# Designing a nanobody against the toxin RelE

Our target is the addiction module toxin RelE from Methylobacteriaceae.

Target sequence: MSDPPSQPPDSELVWLGRTKQAVSDFPPEVKREVGFALRLAQKGRKPISAKPLKSEKDLKGAAVLEIVENDDGNTYRTAYAAKFAGVVYVLHAFQKKSTNGVATPRKDIDLIKDRLAEAKRHYAEHFAKKDTG

Starting nanobody, numbered sequentially along the chain: QVKLQQSGGGLVQPGGSLRLSCAASESLFDDDYNGWYRQAPGNQRELVATIRGGKRKHYADSVKGRFTISRDNAKNTVYLQMNNLEPGDTAVYYCNLDRRDPGGQPSDYWGQGTQVTVSS

Computed backbone of the complex, before any changes:
């Protein structure tokens, strides 16, 4: 039995760079939780384990979120963008060493920004209406 | 196709407790994700708690420490124990099963909904 509203199609999932490989290399329990979180994002829902990167003004309007999963003293982060209609872009995935605080390192923030620009170009080319029709 | 039958709910005073039940028509697997969502009038449905395999639990900040999700495999039933209820918890609560089959698409099953009303 489905919920009362009709079920719209799930968003496509697009893995930028080598992010699919990065997630596949996470420990099995982390991979399961990241997979579940991304599935919720594809359904237009916010996973409990996802936090917005709200402190970064460059990213605020883009609705970039970061799935945070802990395993054996290490933290695994998967950044994604869910603002694009019909598409979820996985922007970056990495292990943060156990000595780190909660903040995402500057190097990883910079990569996320680059990948968001890539996502915007990819979306314009493959999903948004094109001027050549 | 899994069917989810909800029970529980009702009217309760602030500070009170309720236990919601969600009985599945089939056995629950270790990789199943069971969840409770809630929807107040005019709002989008929000995820408040999840459990995978009876072990890994997550809670929305708004309910952490007050709500407990649990699963009874013998009864194929997922529970939401709601303590210290507040008027802001008033909503229709829906149980959900997200089941990922090998070689198949994930399936997303919903219960029929249960009204919870917290009113003085």
């Amino acid at each position: 039995m489905s919920d009362p509203p009709s079920q719209p199609p799930d968003s496509e999932l697009v893995w930028l760079g080598r992010t699919k490989q990065a997630v596949s290399d996470f420990p099995p329990e982390v991979k399961r939780e990241v997979g579940f979180a991304l599935r919720l994002a594809q359904k237009g829902r916010k996973p409990i384990s996802a936090k917005p990167l709200k402190s970064e003004k460059d990213l605020k309007g883009a609705a970039v979120l970061e799935i945070v999963e802990n395993d054996d003293g290490n933290t695994y982060r998967t950044a994604y963008a869910a603002k694009f209609a019909g598409v979820v872009y996985v922007l970056h995935a990495f292990q943060k060493k156990s000595t780190n605080g909660v903040a995402t390192p500057r190097k990883d923030i910079d990569l996320i920004k680059d990948r968001l620009a890539e996502a915007k170009r990819h979306y314009a080319e493959h999903f948004a209406k094109k001027d050549t029709g | 196709q899994v069917k989810l039958q909800q029970s529980g709910g009702g009217l309760v005073q602030p500070g009170g407790s309720l236990r919601l039940s969600c009985a599945a028509s089939e056995s629950l697997f270790d990789d199943d994700y069971n969840g409770w969502y809630r929807q107040a009038p005019g709002n989008q449905r929000e995820l408040v708690a999840t459990i995978r395999g009876g072990k890994r639990k997550h809670y929305a900040d708004s309910v952490k420490g007050r709500f407990t999700i649990s699963r009874d495999n013998a009864k194929n039933t997922v529970y939401l124990q709601m303590n210290n209820l507040e008027p802001g918890d008033t909503a229709v609560y829906y149980c959900n099963l997200d089941r990922r089959d090998p070689g198949g698409q994930p399936s997303d099953y919903w219960g029929q909904g249960t009204q919870v009303t917290v009113s003085s």

Every structure and every change in binding here is a computer prediction, not a measurement.

## Trial 1: Asp32 to Ser

We begin in the binder's CDR1 with Asp32 to Ser, and predicted affinity is much lower. Asp32 has no persistent contact with the target, yet with serine the model cannot place the binder reliably. Perhaps the aspartate helps shape its loop; the contacts offer no explanation. The starting sequence remains our working design.

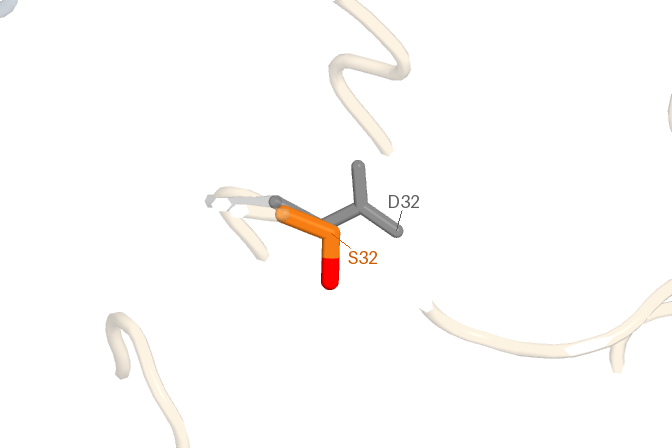
Asp32 to Ser on the earlier pose, old side chain gray and new one orange, with no target residue near enough to appear in blue. Throughout, dashed lines are the polar contacts of just the one model drawn; the discussion ignores those that don't recur across predictions.

## Trial 2: Asp98 to Phe

Now we move to CDR3, where Asp98 to Phe improves the modelled interface. The aspartate lies against the target's Phe36 and forms a salt bridge with its Arg39. Phenylalanine gives up the charge and packs against Phe36, Arg39 and Lys43, all on a target helix.

Why might that help? Arginine and lysine have long hydrocarbon stems, so even a basic patch can welcome a ring. The gain comes although binder Asp31 and Asp108 lose their salt bridges to target Arg32 and Lys43, respectively. We keep Phe98.

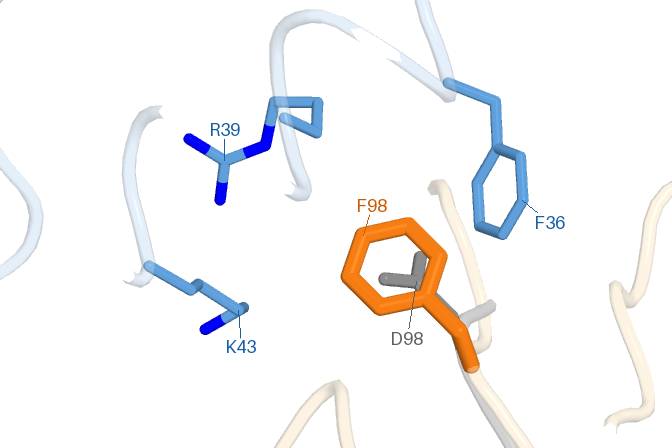
Asp98 to Phe, with target Phe36, Arg39 and Lys43.

## Trial 3: Asp108 to Glu

Further along CDR3, Asp108 to Glu gives higher predicted affinity. Both acids form a salt bridge with Arg45, in a target loop, but glutamate is one carbon longer and may reach it more comfortably. Nearby, binder Pro106 settles against target Arg39, while binder Trp110 loses its packing against Arg45. Glu108 joins the working design.

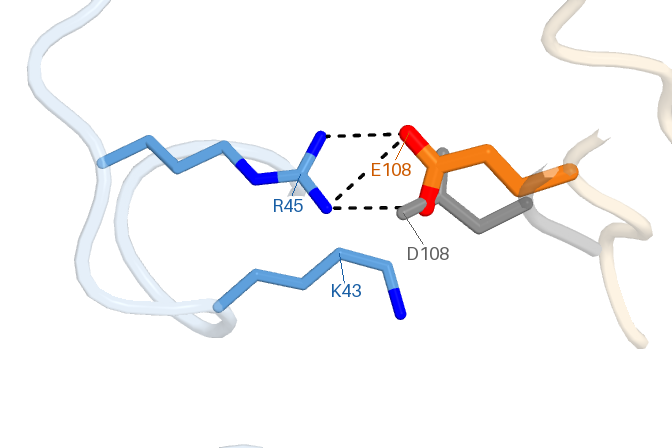
Asp108 to Glu, with target Lys43 and Arg45.

## Trial 4: Tyr33 to Phe

Back in CDR1, we try Tyr33 to Phe, and the modelled interface improves. Tyrosine donates or accepts hydrogen bonds through its hydroxyl, and here it bonds to target Glu33 and the backbone of target Arg32. Phenylalanine loses those bonds but still rests on Glu33 and Phe36.

Meanwhile, binder Thr50 gains packing against Phe36, and binder Arg52 gains a hydrogen bond to the backbone of target Glu29. Removing the hydroxyl may let the neighbours fit better. We carry Phe33 forward.

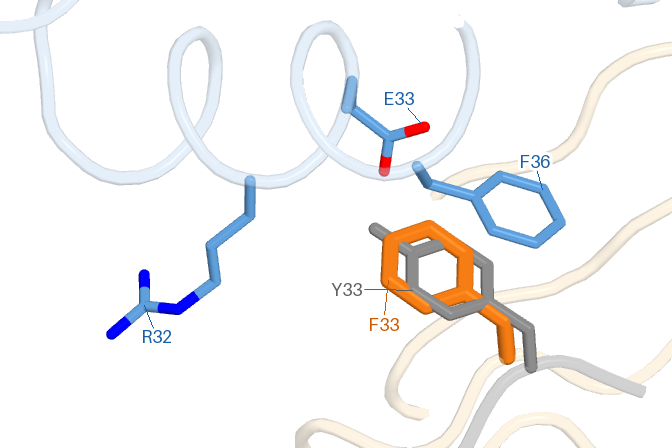
Tyr33 to Phe, with target Arg32, Glu33 and Phe36.

## Trial 5: Glu108 to Asp

What about taking binder Glu108 to Asp again? Predicted affinity is far lower. Glutamate pairs with target Arg45, whereas the aspartate variant has no dependable placement. Shorter reach may contribute, but aspartate made that same bridge in earlier designs, so the surrounding sequence seems to matter too. Glu108 stays.

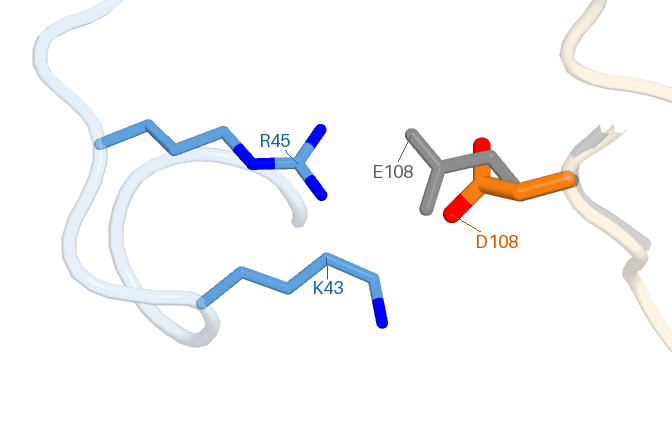
Glu108 to Asp on the earlier pose, with target Lys43 and Arg45.

## Trial 6: Pro106 to Ser

With Pro106 to Ser in CDR3, predicted affinity is essentially unchanged. Proline packs against target Arg39, and serine only grazes it. That packing apparently contributes little, and with nothing gained we retain the proline.

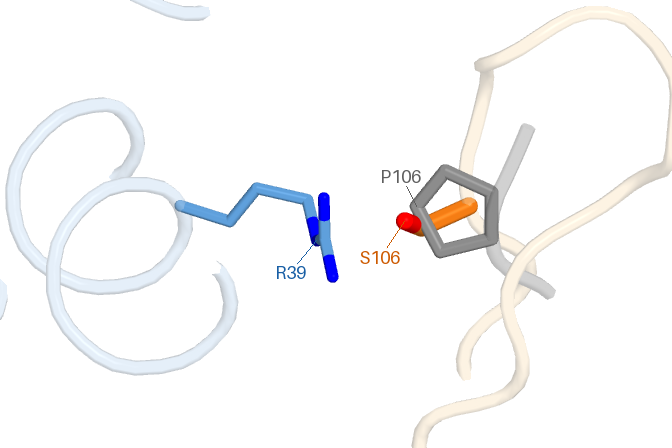
Pro106 to Ser, with target Arg39.

## Trial 7: Tyr59 to Leu

Next comes Tyr59 to Leu in CDR2, and the modelled interface deteriorates sharply. Tyrosine only brushes Ile48 in a target loop, yet leucine leaves the binding arrangement uncertain. So faint a contact does not explain the loss; the ring may instead support the binder's own structure. We keep Tyr59.

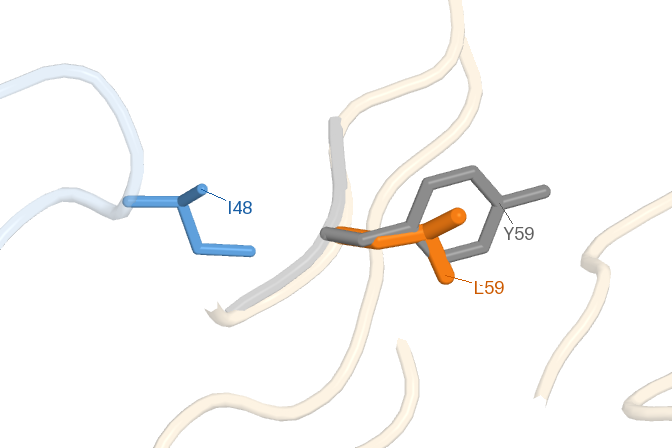
Tyr59 to Leu on the earlier pose, with target Ile48.

## Trial 8: Arg52 to His

Also in CDR2, Arg52 to His lowers predicted affinity. Arginine forms salt bridges with target Glu29 and Glu33, hydrogen bonds to the Glu29 backbone, and packs against target Arg32 despite their like charges. Histidine, shorter and mostly neutral, keeps only that packing. Relief from repulsion seems not to repay the lost polar contacts, so Arg52 remains.

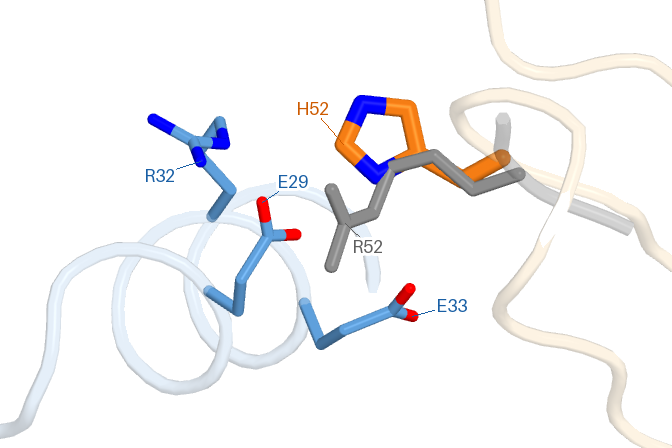
Arg52 to His, with target Glu29, Arg32 and Glu33.

## Trial 9: Phe98 to Ser

We return to CDR3 for Phe98 to Ser, and predicted affinity is much lower. The ring covers target Phe36 and Arg39 in the working design; with serine, no reliable complex emerges. Serine presumably offers too little surface, and it also lacks the original aspartate's charge. We hold on to Phe98.

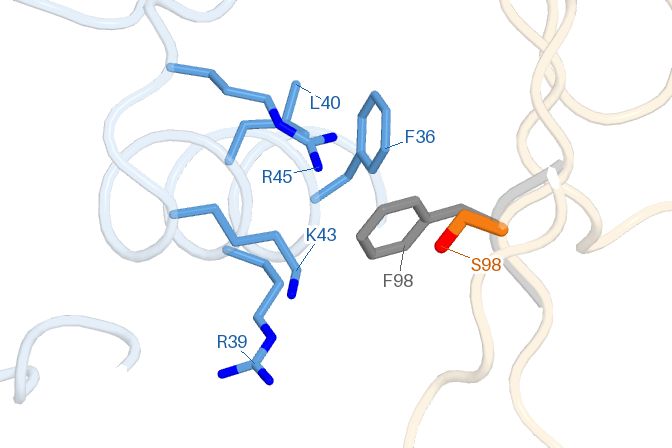
Phe98 to Ser on the earlier pose, with target Phe36, Arg39, Leu40, Lys43 and Arg45.

## Trial 10: Pro102 to Arg

The substitution Pro102 to Arg, again in CDR3, leaves the modelled interface about as good as before. Neither residue makes lasting contact with the target, which probably explains how such different chemistry can matter so little. The working design keeps Pro102.

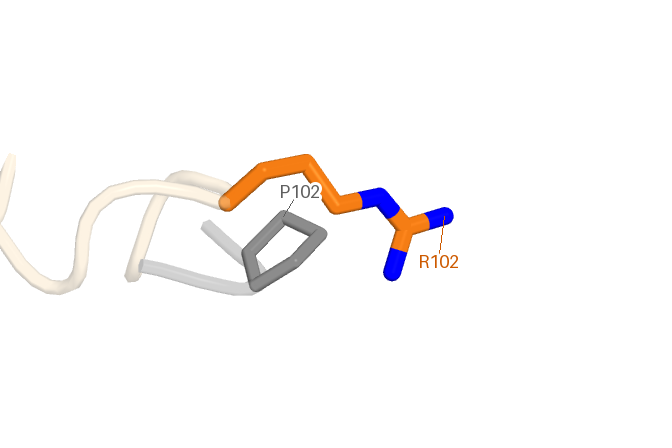
Pro102 to Arg, with no target residue near enough to draw.

## Trial 11: Phe33 to Met

When we change binder Phe33 to Met, the modelled interface deteriorates markedly. Phenylalanine packs against target Glu33 and Phe36, but methionine holds only Phe36.

The effects spread. Binder Thr50 loses its packing on Phe36, binder Phe98 its packing on Arg39, and binder Arg56 its salt bridge with Glu33. Binder Arg100 also comes close to the like-charged Arg39. A rigid ring, whether tyrosine or phenylalanine, seems to organize this region better than a flexible chain. Phe33 stays.

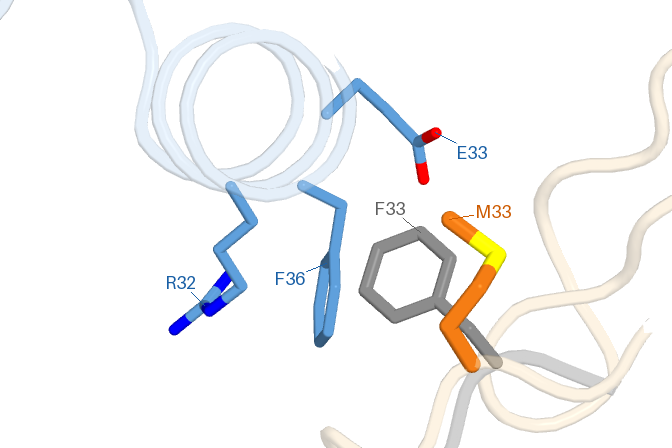
Phe33 to Met, with target Arg32, Glu33 and Phe36.

## Trial 12: Arg52 to Lys

Now consider binder Arg52 to Lys: predicted affinity is far lower. Arginine engages target Glu29 and Glu33, while the lysine variant cannot be positioned with confidence. Since lysine is also positive, charge alone appears insufficient. Arginine's reach and its broad, hydrogen-bonding tip probably matter, and histidine cannot match them either. We retain Arg52.

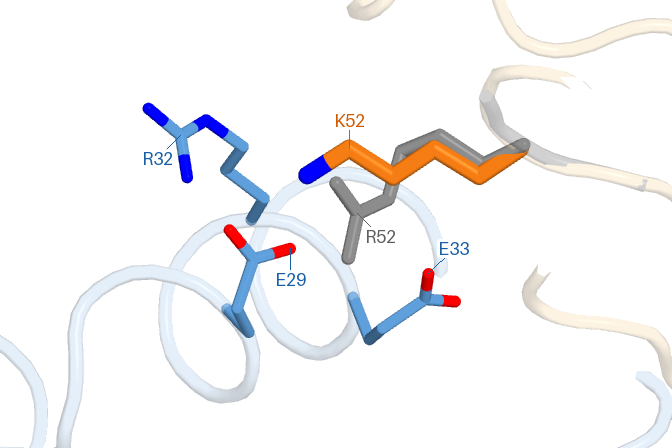
Arg52 to Lys on the earlier pose, with target Glu29, Arg32 and Glu33.

## Trial 13: Phe98 to Leu

With binder Phe98 to Leu, the modelled interface deteriorates severely. In place of a ring against target Phe36 and Arg39, we have a branched side chain and no trustworthy binding arrangement. Being hydrophobic is apparently not enough; a flat aromatic face may fit these neighbours better. Phe98 is kept.

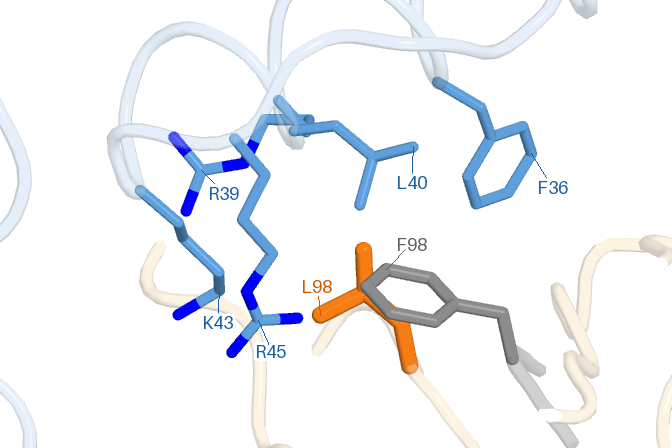
Phe98 to Leu, with target Phe36, Arg39, Leu40, Lys43 and Arg45.

## Trial 14: Tyr59 to Trp

In CDR2, Tyr59 to Trp gives lower predicted affinity, though the drop is smaller than with leucine. Both rings make only glancing contact with target Ile48, so the contacts do not tell us why. Tryptophan may partly fill a structural role of the tyrosine, which we leave in place.

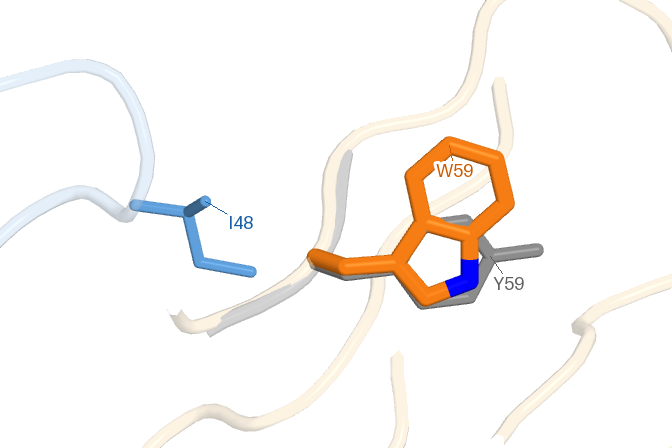
Tyr59 to Trp, with target Ile48.

## Trial 15: Tyr59 to Val

At the same binder position, Tyr59 to Val makes predicted affinity much lower. Tyrosine hardly meets target Ile48, but valine, like leucine, leaves the complex unresolved. The pattern suggests a need for an aromatic residue, possibly within the nanobody's own fold. We stay with Tyr59.

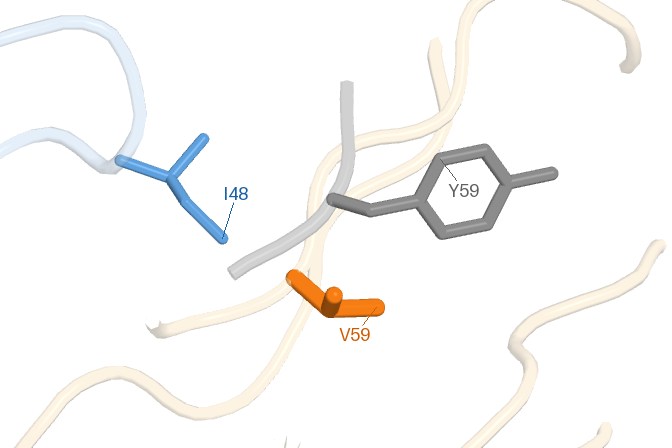
Tyr59 to Val, with target Ile48.

## Trial 16: His58 to Thr

One residue earlier, we try His58 to Thr, and the modelled interface deteriorates greatly. Histidine packs against target Ile48 and hydrogen bonds to Glu69 on a target strand. Threonine yields no convincing placement, perhaps because it is too short to serve both partners. We do not adopt it.

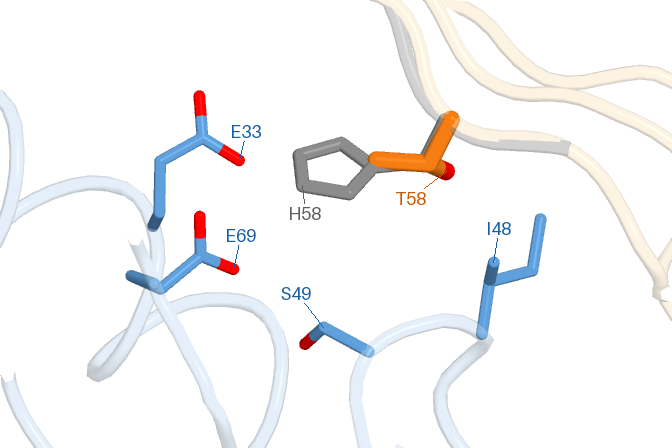
His58 to Thr on the earlier pose, with target Glu33, Ile48, Ser49 and Glu69.

## Trial 17: His58 to Lys

With binder His58 to Lys, predicted affinity is higher. Lysine preserves the packing against target Ile48, turns the hydrogen bond with Glu69 into a salt bridge, and adds a bridge to target Glu33. Its build seems to suit this spot: a hydrocarbon stem for the isoleucine and a positive tip for the acids. Lys58 enters the working design.

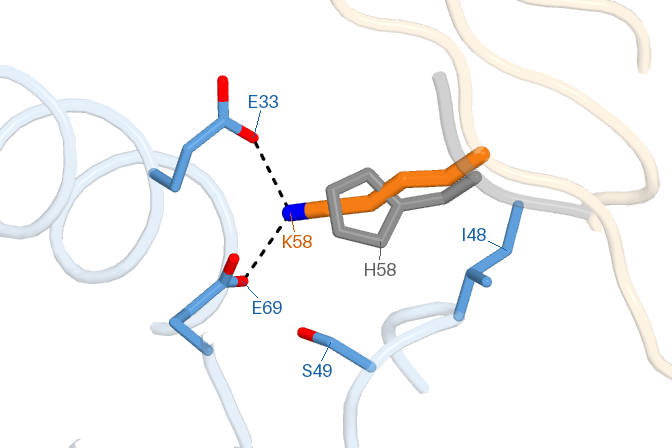
His58 to Lys, with target Glu33, Ile48, Ser49 and Glu69.

## Trial 18: Glu108 to Arg

In CDR3, Glu108 to Arg causes the modelled interface to deteriorate steeply. Glutamate forms a salt bridge with target Arg45; with arginine, the model finds no assured way to bind. Repulsion from Arg45 and the nearby Lys43 is a likely cause. Together with the aspartate result, this suggests that both charge and length count. We keep Glu108.

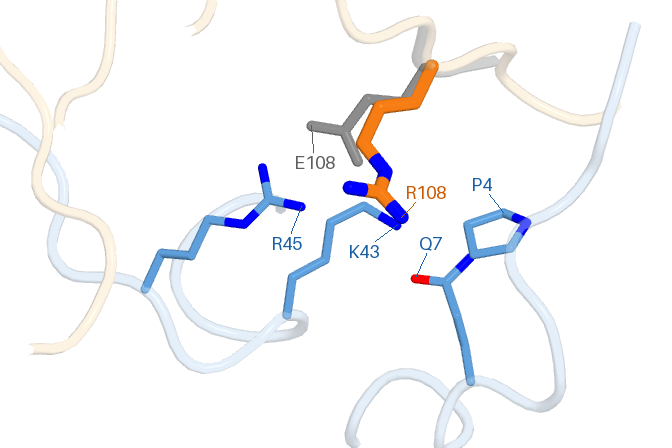
Glu108 to Arg on the earlier pose, with target Pro4, Gln7, Lys43 and Arg45.

## What this target wants from a binder

Our best design combines Tyr33 to Phe, His58 to Lys, Asp98 to Phe and Asp108 to Glu. Its interface is modelled with confidence, and its predicted affinity is much higher than at the start.

Final sequence: QVKLQQSGGGLVQPGGSLRLSCAASESLFDDDFNGWYRQAPGNQRELVATIRGGKRKKYADSVKGRFTISRDNAKNTVYLQMNNLEPGDTAVYYCNLFRRDPGGQPSEYWGQGTQVTVSS

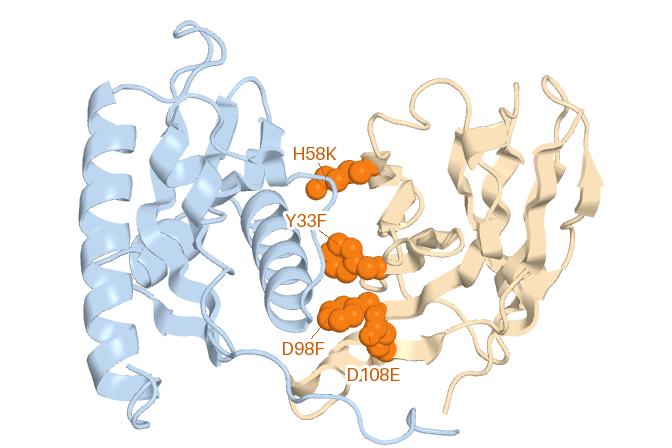
The whole final complex, target pale blue and binder pale orange, with the substituted side chains as orange spheres.

So what do the predictions favor? Around the target's Phe36, they favor phenylalanine at binder positions 33 and 98, with Thr50 packing alongside. Toward the target's acids, they favor long, positive side chains: Arg52 for Glu29 and Glu33, and Lys58 for Glu33 and Glu69 while it leans on Ile48. At target Arg45, they favor glutamate at binder position 108.

Other binder residues complete the modelled interface, though no trial varies them. Arg56 pairs with target Glu33, Glu69 and Asp71, and Asp31 with target Arg32. In the framework, Tyr37 and Trp110 meet Arg45, and Leu47 meets Ile48.

The predictions argue against replacing the binder's rings at 33 and 98 with nonaromatic side chains, shortening position 58, exchanging Arg52 even for lysine, or shortening Glu108 or reversing its charge. Pro102 and Pro106 tolerate the substitutions tried. But sparse contact does not make a position free: the predictions favor keeping binder Asp32 and Tyr59, although neither does much directly with the target.